Target, a DNA-binding domain-containing protein from Gammaproteobacteria (possibly one domain of it): MGELKKLQKAFTEHLRNPDHVPVPAGLDERRMSVYSELIFNNVSSLLSDFFPVIKSIVSDDAWQSIVRNFFVSHESQTPYFMALSGEFVEYLAQAQLSADLPDYLTELAHYEWVELALFTMDEAQPDELAGDIGHLQLSLSPLAQPLVYNYPVHQISPDFQPTAPGDTPTYLLVCRIPDESVRFFELQPLAFHLLNDMHQTSGLVPADWLQEKADEFEVQEKDEFVRNGLALIQSFNQYRVFTDN

Starting nanobody: EVQLVESGGGVVQPGGSLRLSCAASGFTSRVLMMYWYRQAAGIERELIAYIFIGGETKYVDSVKGRFTISRDNSENTMYLQMNSLRAEDTGLYYCARKDISINRFTNSRILSRHWGQGTLVTVSS

This is the structural model for those sequences.
């Protein structure tokens, strides 16, 4: 099997980087050029469907360059889809991108990817918890993630392209809800930190967490502060974002 | 109109084999994932196998080594080859898919899920 594996690897390496990797011996260079372009065009087409806002903002030439550099930078083995969108986000976060590209690009890519990631995630939807959940020890469902961005990525479009981070971070909750759709909710800072602490630990009791924060921040109306926080937590239960311990 | 239509169900003896098909028609969207589920009487529908657009497959432990999911090159038909069938494999088998479509004028991305009607598999002596 060594000879067949070597040929298959050489073939794949040429197709990924035809300008710098020669056609394997015994293969027609013209036919190989056609195959290389077809594979690249398929990858470019897939990524343009996975990242439509980015595709709409960058020039066609910039898009082709980004995708080509991504495609070249990968190992010779390509699962056609399995990790492609996540690998592209990771590539953008680590690459030295052109100074002409927007500073928000990597955050926007992550925002577009996370919706797809949750939609395709192999997890069962948890049951909605019964009754008043504020005194239960709650964990986040695997289908729910608190997010923070420096840019307002959920508003970025060809008509709105910020040149600097917002004055405050953008806090979101992303979740897949029972009808299988993926929703983003804009969060106030307190809500984000509660959900993020819940996510970072093996769960927490919202009432206790809120009381601790009311004391720590010396809020003027502690009972109202806690009651409002518990009402917010209860309102998210309809989206089945919590599991009890 | 979009449709997923299962076929190939029937009655088979234990140790036998069946090949299920799921034909897709009317779709203008790109497929992301395709699935086989089964539902035994009185039980919730359970995922048993799935295949990603790129060809990677996964199976629950109860069917690993016995069932094989595949699809044709057009990606319009998915198959489930079921070997070494057991009585506990009896149930209604559904195919499903998750899709993506893009409106380039609005940059709107639509993620959708579609179900077939099911095909009955009975394993009995």
């Amino acid at each position: 099997m060594g000879e067949l594996k070597k040929l298959q690897k050489a073939f794949t390496e040429h197709l990924r980087n035809p300008d710098h990797v020669p056609v394997p011996a015994g293969l027609d260079e013209r036919r190989m050029s056609v195959y290389s372009e077809l594979i690249f065009n398929n990858v470019s087409s897939l990524l343009s469907d996975f990242f439509p806002v980015i595709k709409s903002i960058v020039s066609d030439d910039a898009w082709q360059s980004i995708v080509r550099n991504f495609f070249v930078s990968h190992e010779s083995q390509t699962p056609y889809f399995m990790a492609l969108s996540g690998e592209f986000v990771e590539y953008l976060a680590q690459a030295q991108l052109s100074a002409d590209l927007p500073d928000y690009l990597t955050e926007l890519a992550h925002y577009e990817w996370v919706e797809l990631a949750l939609f395709t995630m192999d997890e069962a939807q948890p049951d909605e918890l019964a009754g008043d959940i504020g005194h239960l020890q709650l964990s986040l469902s695997p289908l729910a993630q608190p997010l923070v961005y420096n840019y307002p990525v959920h508003q970025i479009s060809p008509d709105f392209q910020p040149t600097a981070p917002g004055d405050t971070p953008t806090y979101l909750l992303v979740c897949r809800i029972p009808d299988e759709s993926v929703r983003f909710f804009e969060l106030q800072p307190l809500a984000f930190h509660l959900l993020n602490d819940m996510h970072q630990t093996s769960g927490l009791v919202p009432a206790d967490w809120l009381q601790e924060k009311a004391d720590e921040f010396e809020v003027q109306e502690k009972d109202e502060f806690v009651r409002n926080g518990l009402a917010l937590i209860q309102s998210f239960n309809q989206y089945r974002v919590f599991t009890d311990n | 109109e979009v449709q997923l239509v299962e076929s190939g169900g029937g009655v088979v003896q234990p140790g036998g084999s069946l090949r299920l098909s799921c034909a897709a028609s009317g779709f203008t969207s790109r497929v992301l994932m395709m699935y086989w589920y089964r539902q035994a009487a009185g039980i919730e529908r359970e995922l048993i196998a799935y295949i990603f657009i790129g060809g990677e497959t996964k199976y629950v432990d109860s069917v690993k080594g016995r069932f094989t999911i595949s699809r044709d090159n057009s990606e319009n038909t998915m198959y489930l080859q079921m070997n070494s069938l057991r009585a506990e494999d009896t149930g209604l088998y559904y195919c499903a898919r998750k899709d993506i479509s893009i409106n380039r004028f609005t940059n709107s991305r639509i993620l959708s899920r579609h179900w077939g009607q099911g095909t009955l598999v009975t394993v009995s002596s």

The site is mostly helical. The target offers hydrophobic side chains, including F50 and F119, a loop bearing Y80, F81 and M82, and the acidic residues D49, E115, D122 and E180. Numbering runs sequentially along each chain and follows no antibody scheme. All structures and outcomes here come from computational prediction, and none from an assay.

Candidate 1 combines L32->V in CDR1 with R113->L in CDR3 and is predicted to be helpful. L32 lies against target F50, F81, F119 and T120, whereas the smaller valine meets M82. L113 stays against target E180 but gives up the arginine's salt bridge, and binder I100 settles onto target D49 and F50. Neither mutation can take the credit alone, and both carry forward in what becomes the reference, the best design so far.

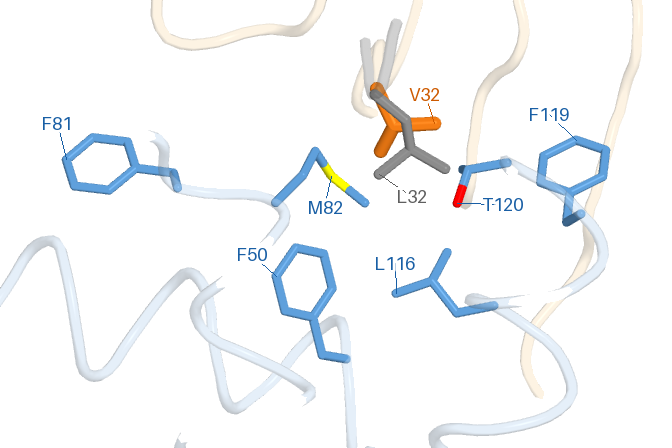
L32->V, with the old side chain in gray, the new in orange and target residues including F50, M82 and F119 in blue. The close-ups each come from a single predicted structure, whose polar contacts are dashed; some don't hold up in repeat predictions, and the text doesn't count them.

Candidate 2, I100->L with L113->R, is predicted to be very harmful. Leucine keeps the isoleucine's contacts with target D49 and F50, and arginine restores the bridge to E180, while binder L111 loses target V182. These modest changes do not explain so large a drop.

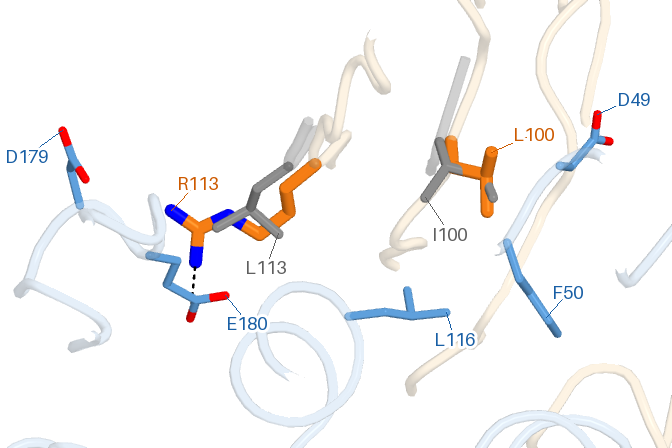
I100->L and L113->R with target D49, F50 and E180.

Candidate 3 pairs G55->Y in CDR2 with I100->R, and the prediction is strongly harmful. The tyrosine reaches target F81, while the arginine hydrogen-bonds to the backbone of target D49, F50 and E112 and pairs with E115. The nanobody also sits differently, so these attractive contacts may come at the expense of a better overall fit.

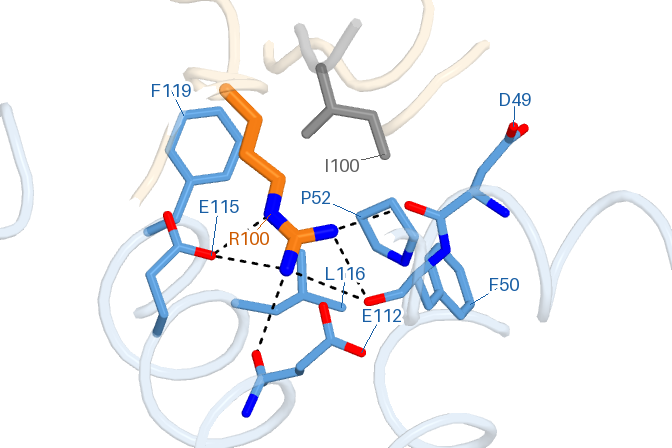
I100->R with target D49, F50, E112 and E115.

For candidate 4, M33->L and K98->F are predicted to do severe harm. In the reference, M33 rests on target T120, and K98 hydrogen-bonds to the backbone of target F119 and forms a salt bridge with E180, despite the nearby positive charge of R176. The variant cannot be placed reliably. Phenylalanine can make neither polar interaction, which is a plausible cause, though the change at 33 may contribute.

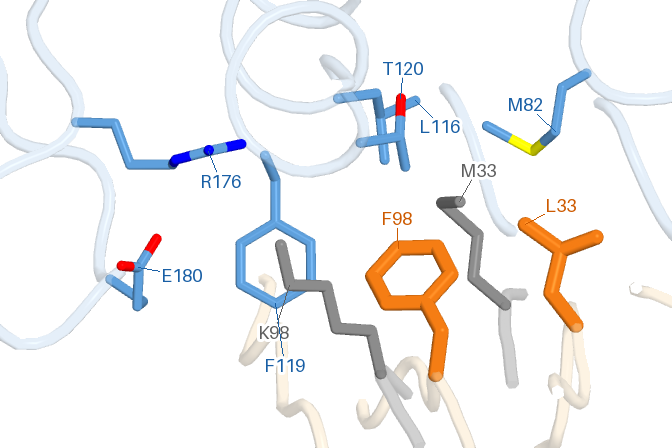
K98->F and M33->L with target F119, T120, R176 and E180.

Candidate 5 carries D99->Y alone, a harmful mutation by prediction. Either side chain only grazes target F119, but binder I100 loses target D49 and binder L111 loses target V182. That suggests an indirect effect on how CDR3 sits.

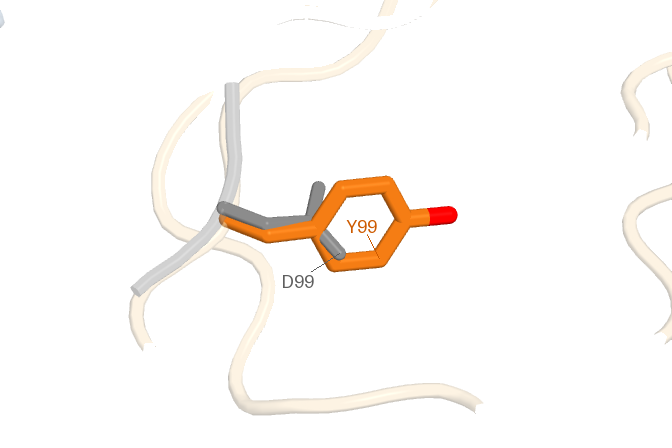
D99->Y, with no target residue near enough to draw.

Candidate 6, R30->E with G54->A, is predicted to be markedly harmful. R30 hydrogen-bonds to target S45, leans on L46 and forms a salt bridge with D49. Glutamate loses all of this and brings a like charge toward D49. That seems the likelier culprit, since position 54 only brushes the target loop before and after, but the two mutations are not separated.

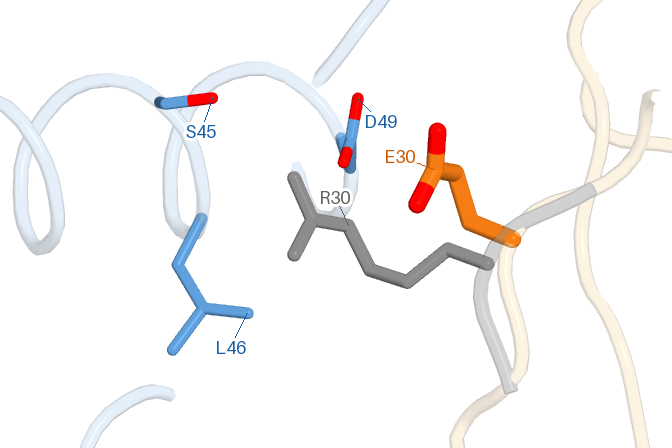
R30->E with target S45, L46 and D49.

In candidate 7, G55->W and L113->R come out as very harmful in the prediction. The tryptophan finds no stable partner, where glycine skims target Y80. The arginine regains its bridge to target E180 but also approaches target R176, and repulsion may offset the gain. Both returns to R113 fare badly, though each comes with another mutation.

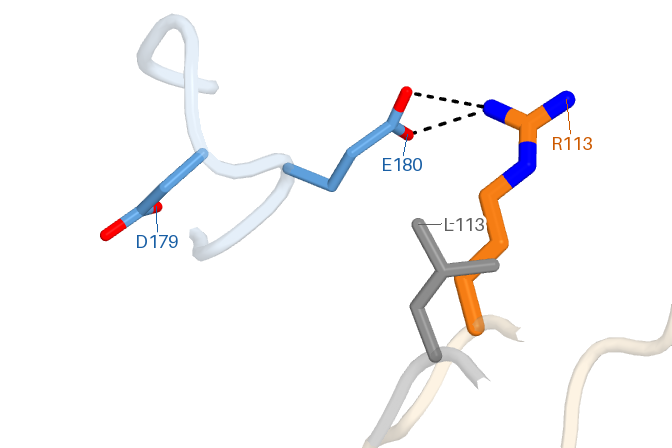
L113->R with target D179 and E180.

Candidate 8 makes the single mutation R109->L, and the predicted harm is large. This CDR3 arginine hydrogen-bonds to the backbone of target F50 and E112, pairs with E115 and lies against L116. With leucine, no dependable binding arrangement emerges. The spot appears to need hydrogen-bond donors and a positive charge, which a hydrocarbon side chain cannot supply.

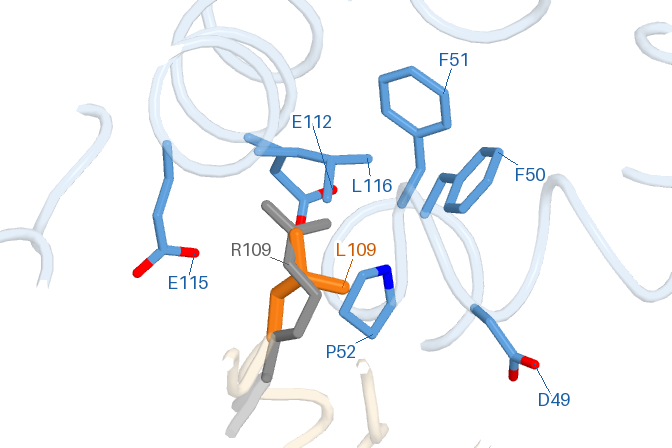
R109->L, laid onto the reference's pose, with target F50, E112, E115 and L116.

Candidate 9, R109->E with S112->M, is also predicted to be severely harmful, and its placement is again uncertain. Binder S112 has only a glancing contact with target F119 to lose. Glutamate at 109 would remove the same donors as leucine and face target E115 with a like charge, which is probably enough to account for the result.

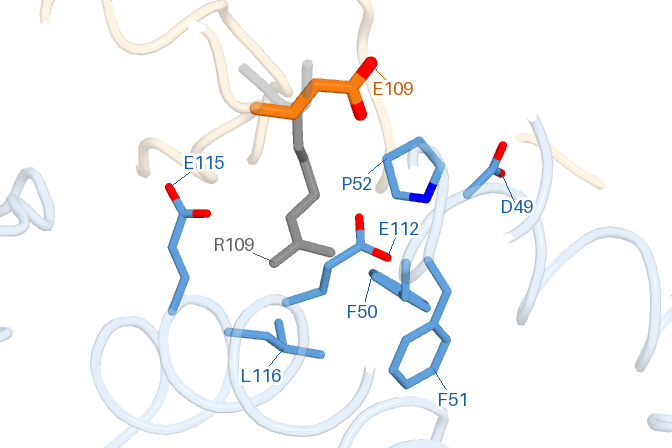
R109->E with target F50, E112 and E115.

Candidate 10 introduces R30->Y and I102->W, a pair predicted to be very harmful. Tyrosine still touches target L46 and hydrogen-bonds to D49, but the salt bridge and the bond to S45 are gone. Tryptophan keeps target D49 while losing the isoleucine's contact with P52, and CDR3 loosens elsewhere. Both replacements of R30 are consistent with a need for positive charge there, although neither is tested alone.

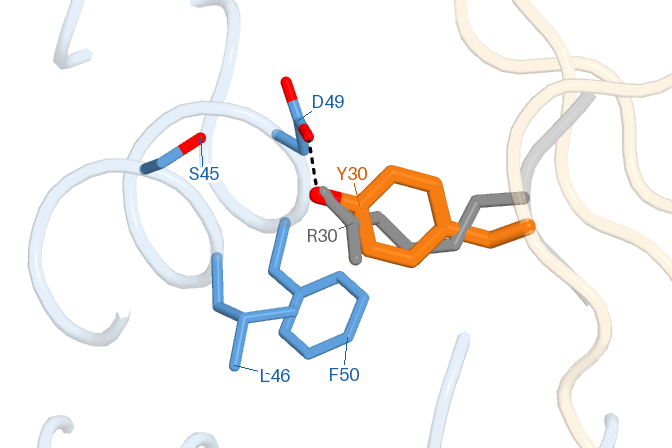
R30->Y with target S45, L46 and D49.

Candidate 11 has just F52->E in CDR2, and the mutation is predicted to help. Glutamate lies against target M82, as phenylalanine does. Nearby, target D122 gains a salt bridge from binder K58 and loses a hydrogen bond from binder Y50, so the benefit may come from a small rearrangement around CDR2. This becomes the reference.

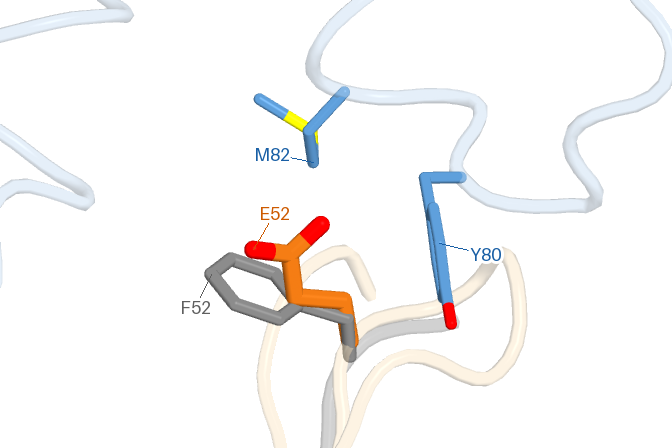
F52->E with target Y80 and M82.

With D99->T, candidate 12 is predicted to suffer serious harm. Position 99 still hardly meets the target. Binder R109 gains some packing, but binder E52, K58 and I100 lose their contacts with target M82, D122 and D49, respectively. Since both a large and a small replacement do worse, the aspartate may help hold CDR3 in shape.

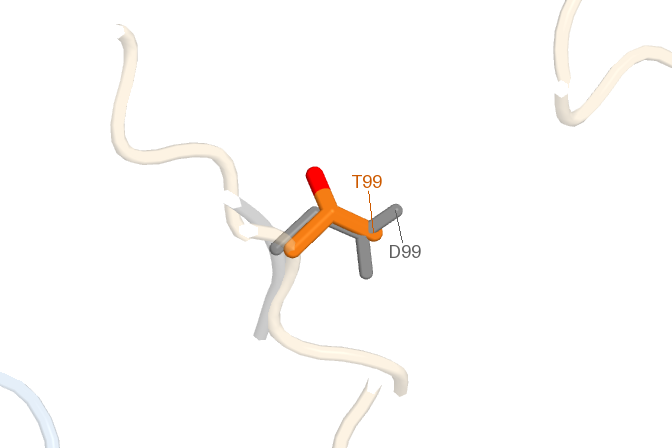
D99->T, with no target residue within drawing distance.

Candidate 13 joins E56->I to I100->L and is predicted to be harmful. Position 56 stays on target Y80 and position 100 on target D49 and F50, while binder L111 loses target V182. The contacts offer little explanation. Leucine at 100 has now appeared in two poorer variants, hinting that isoleucine's branching fits better.

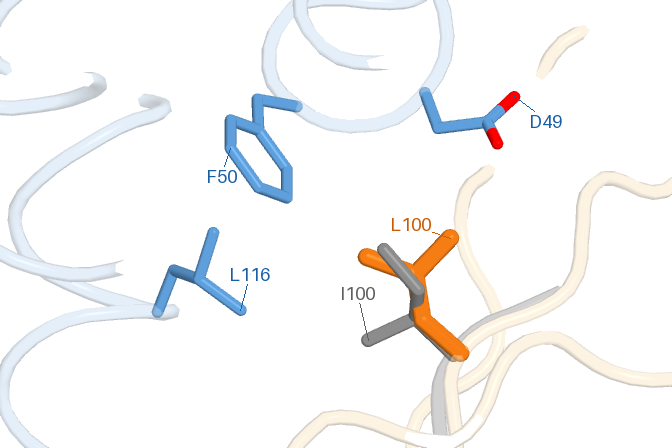
I100->L with target D49, F50 and L116.

Candidate 14, V32->L with E56->L, is predicted to be helpful. The restored L32 keeps target M82 and extends to F50, F119 and T120, plausibly filling this hydrophobic patch better. Yet valine was also part of an improvement, so leucine's advantage is unproven. L56 offers target Y80 a nonpolar neighbor in place of a charged one. Binder L111 loses target V182 here too, so that loss is a poor explanation for the earlier setbacks. Both mutations are kept.

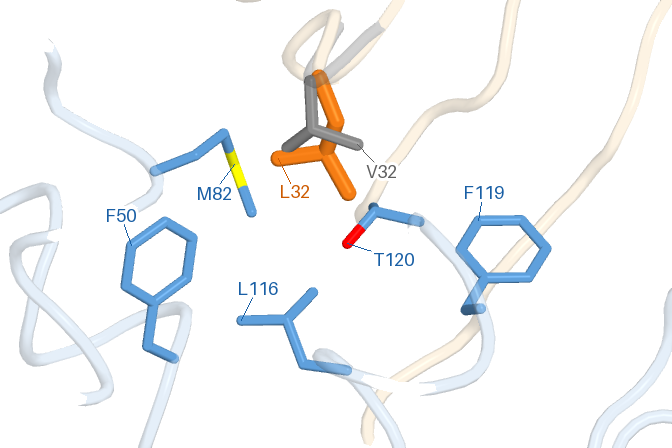
V32->L with target F50, M82, F119 and T120.

Candidate 14 is the best design overall, with a confidently modelled interface and a predicted standing far above the start. Its net mutations are F52->E, E56->L and R113->L.

Final nanobody: EVQLVESGGGVVQPGGSLRLSCAASGFTSRVLMMYWYRQAAGIERELIAYIEIGGLTKYVDSVKGRFTISRDNSENTMYLQMNSLRAEDTGLYYCARKDISINRFTNSRILSLHWGQGTLVTVSS

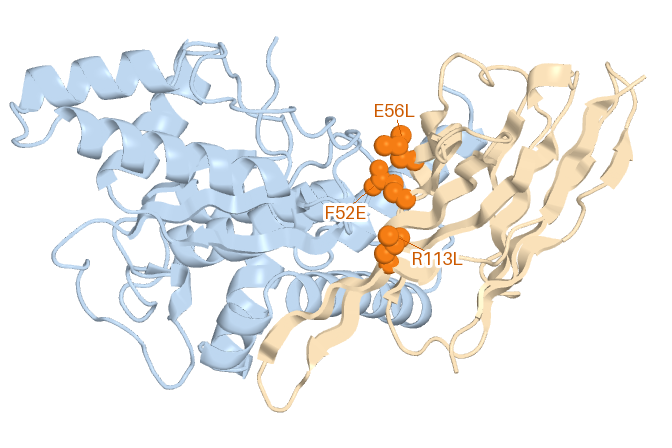
The final complex, with the target in pale blue, the nanobody in pale orange and its changed side chains E52, L56 and L113 as orange spheres.

The predictions favor a binder that meets this target's acidic residues with positive side chains that also donate hydrogen bonds: R109 at target E115, R30 at D49 and K98 at E180. The case is firmest for R109, the only one of these mutated alone. Around them, the favored design uses aliphatic packing, with L32 on target F50, M82 and F119, I100 and I102 around target D49, L56 on target Y80 and L113 beside target E180, though these preferences rest on paired mutations. Single mutations support glutamate over phenylalanine at binder position 52, and aspartate at 99 despite its minimal contact. The changes to avoid are removing or reversing the three positive charges, replacing D99 and, more tentatively, putting arginine at 100 or 113, leucine at 100, or large aromatics at 55 or 102.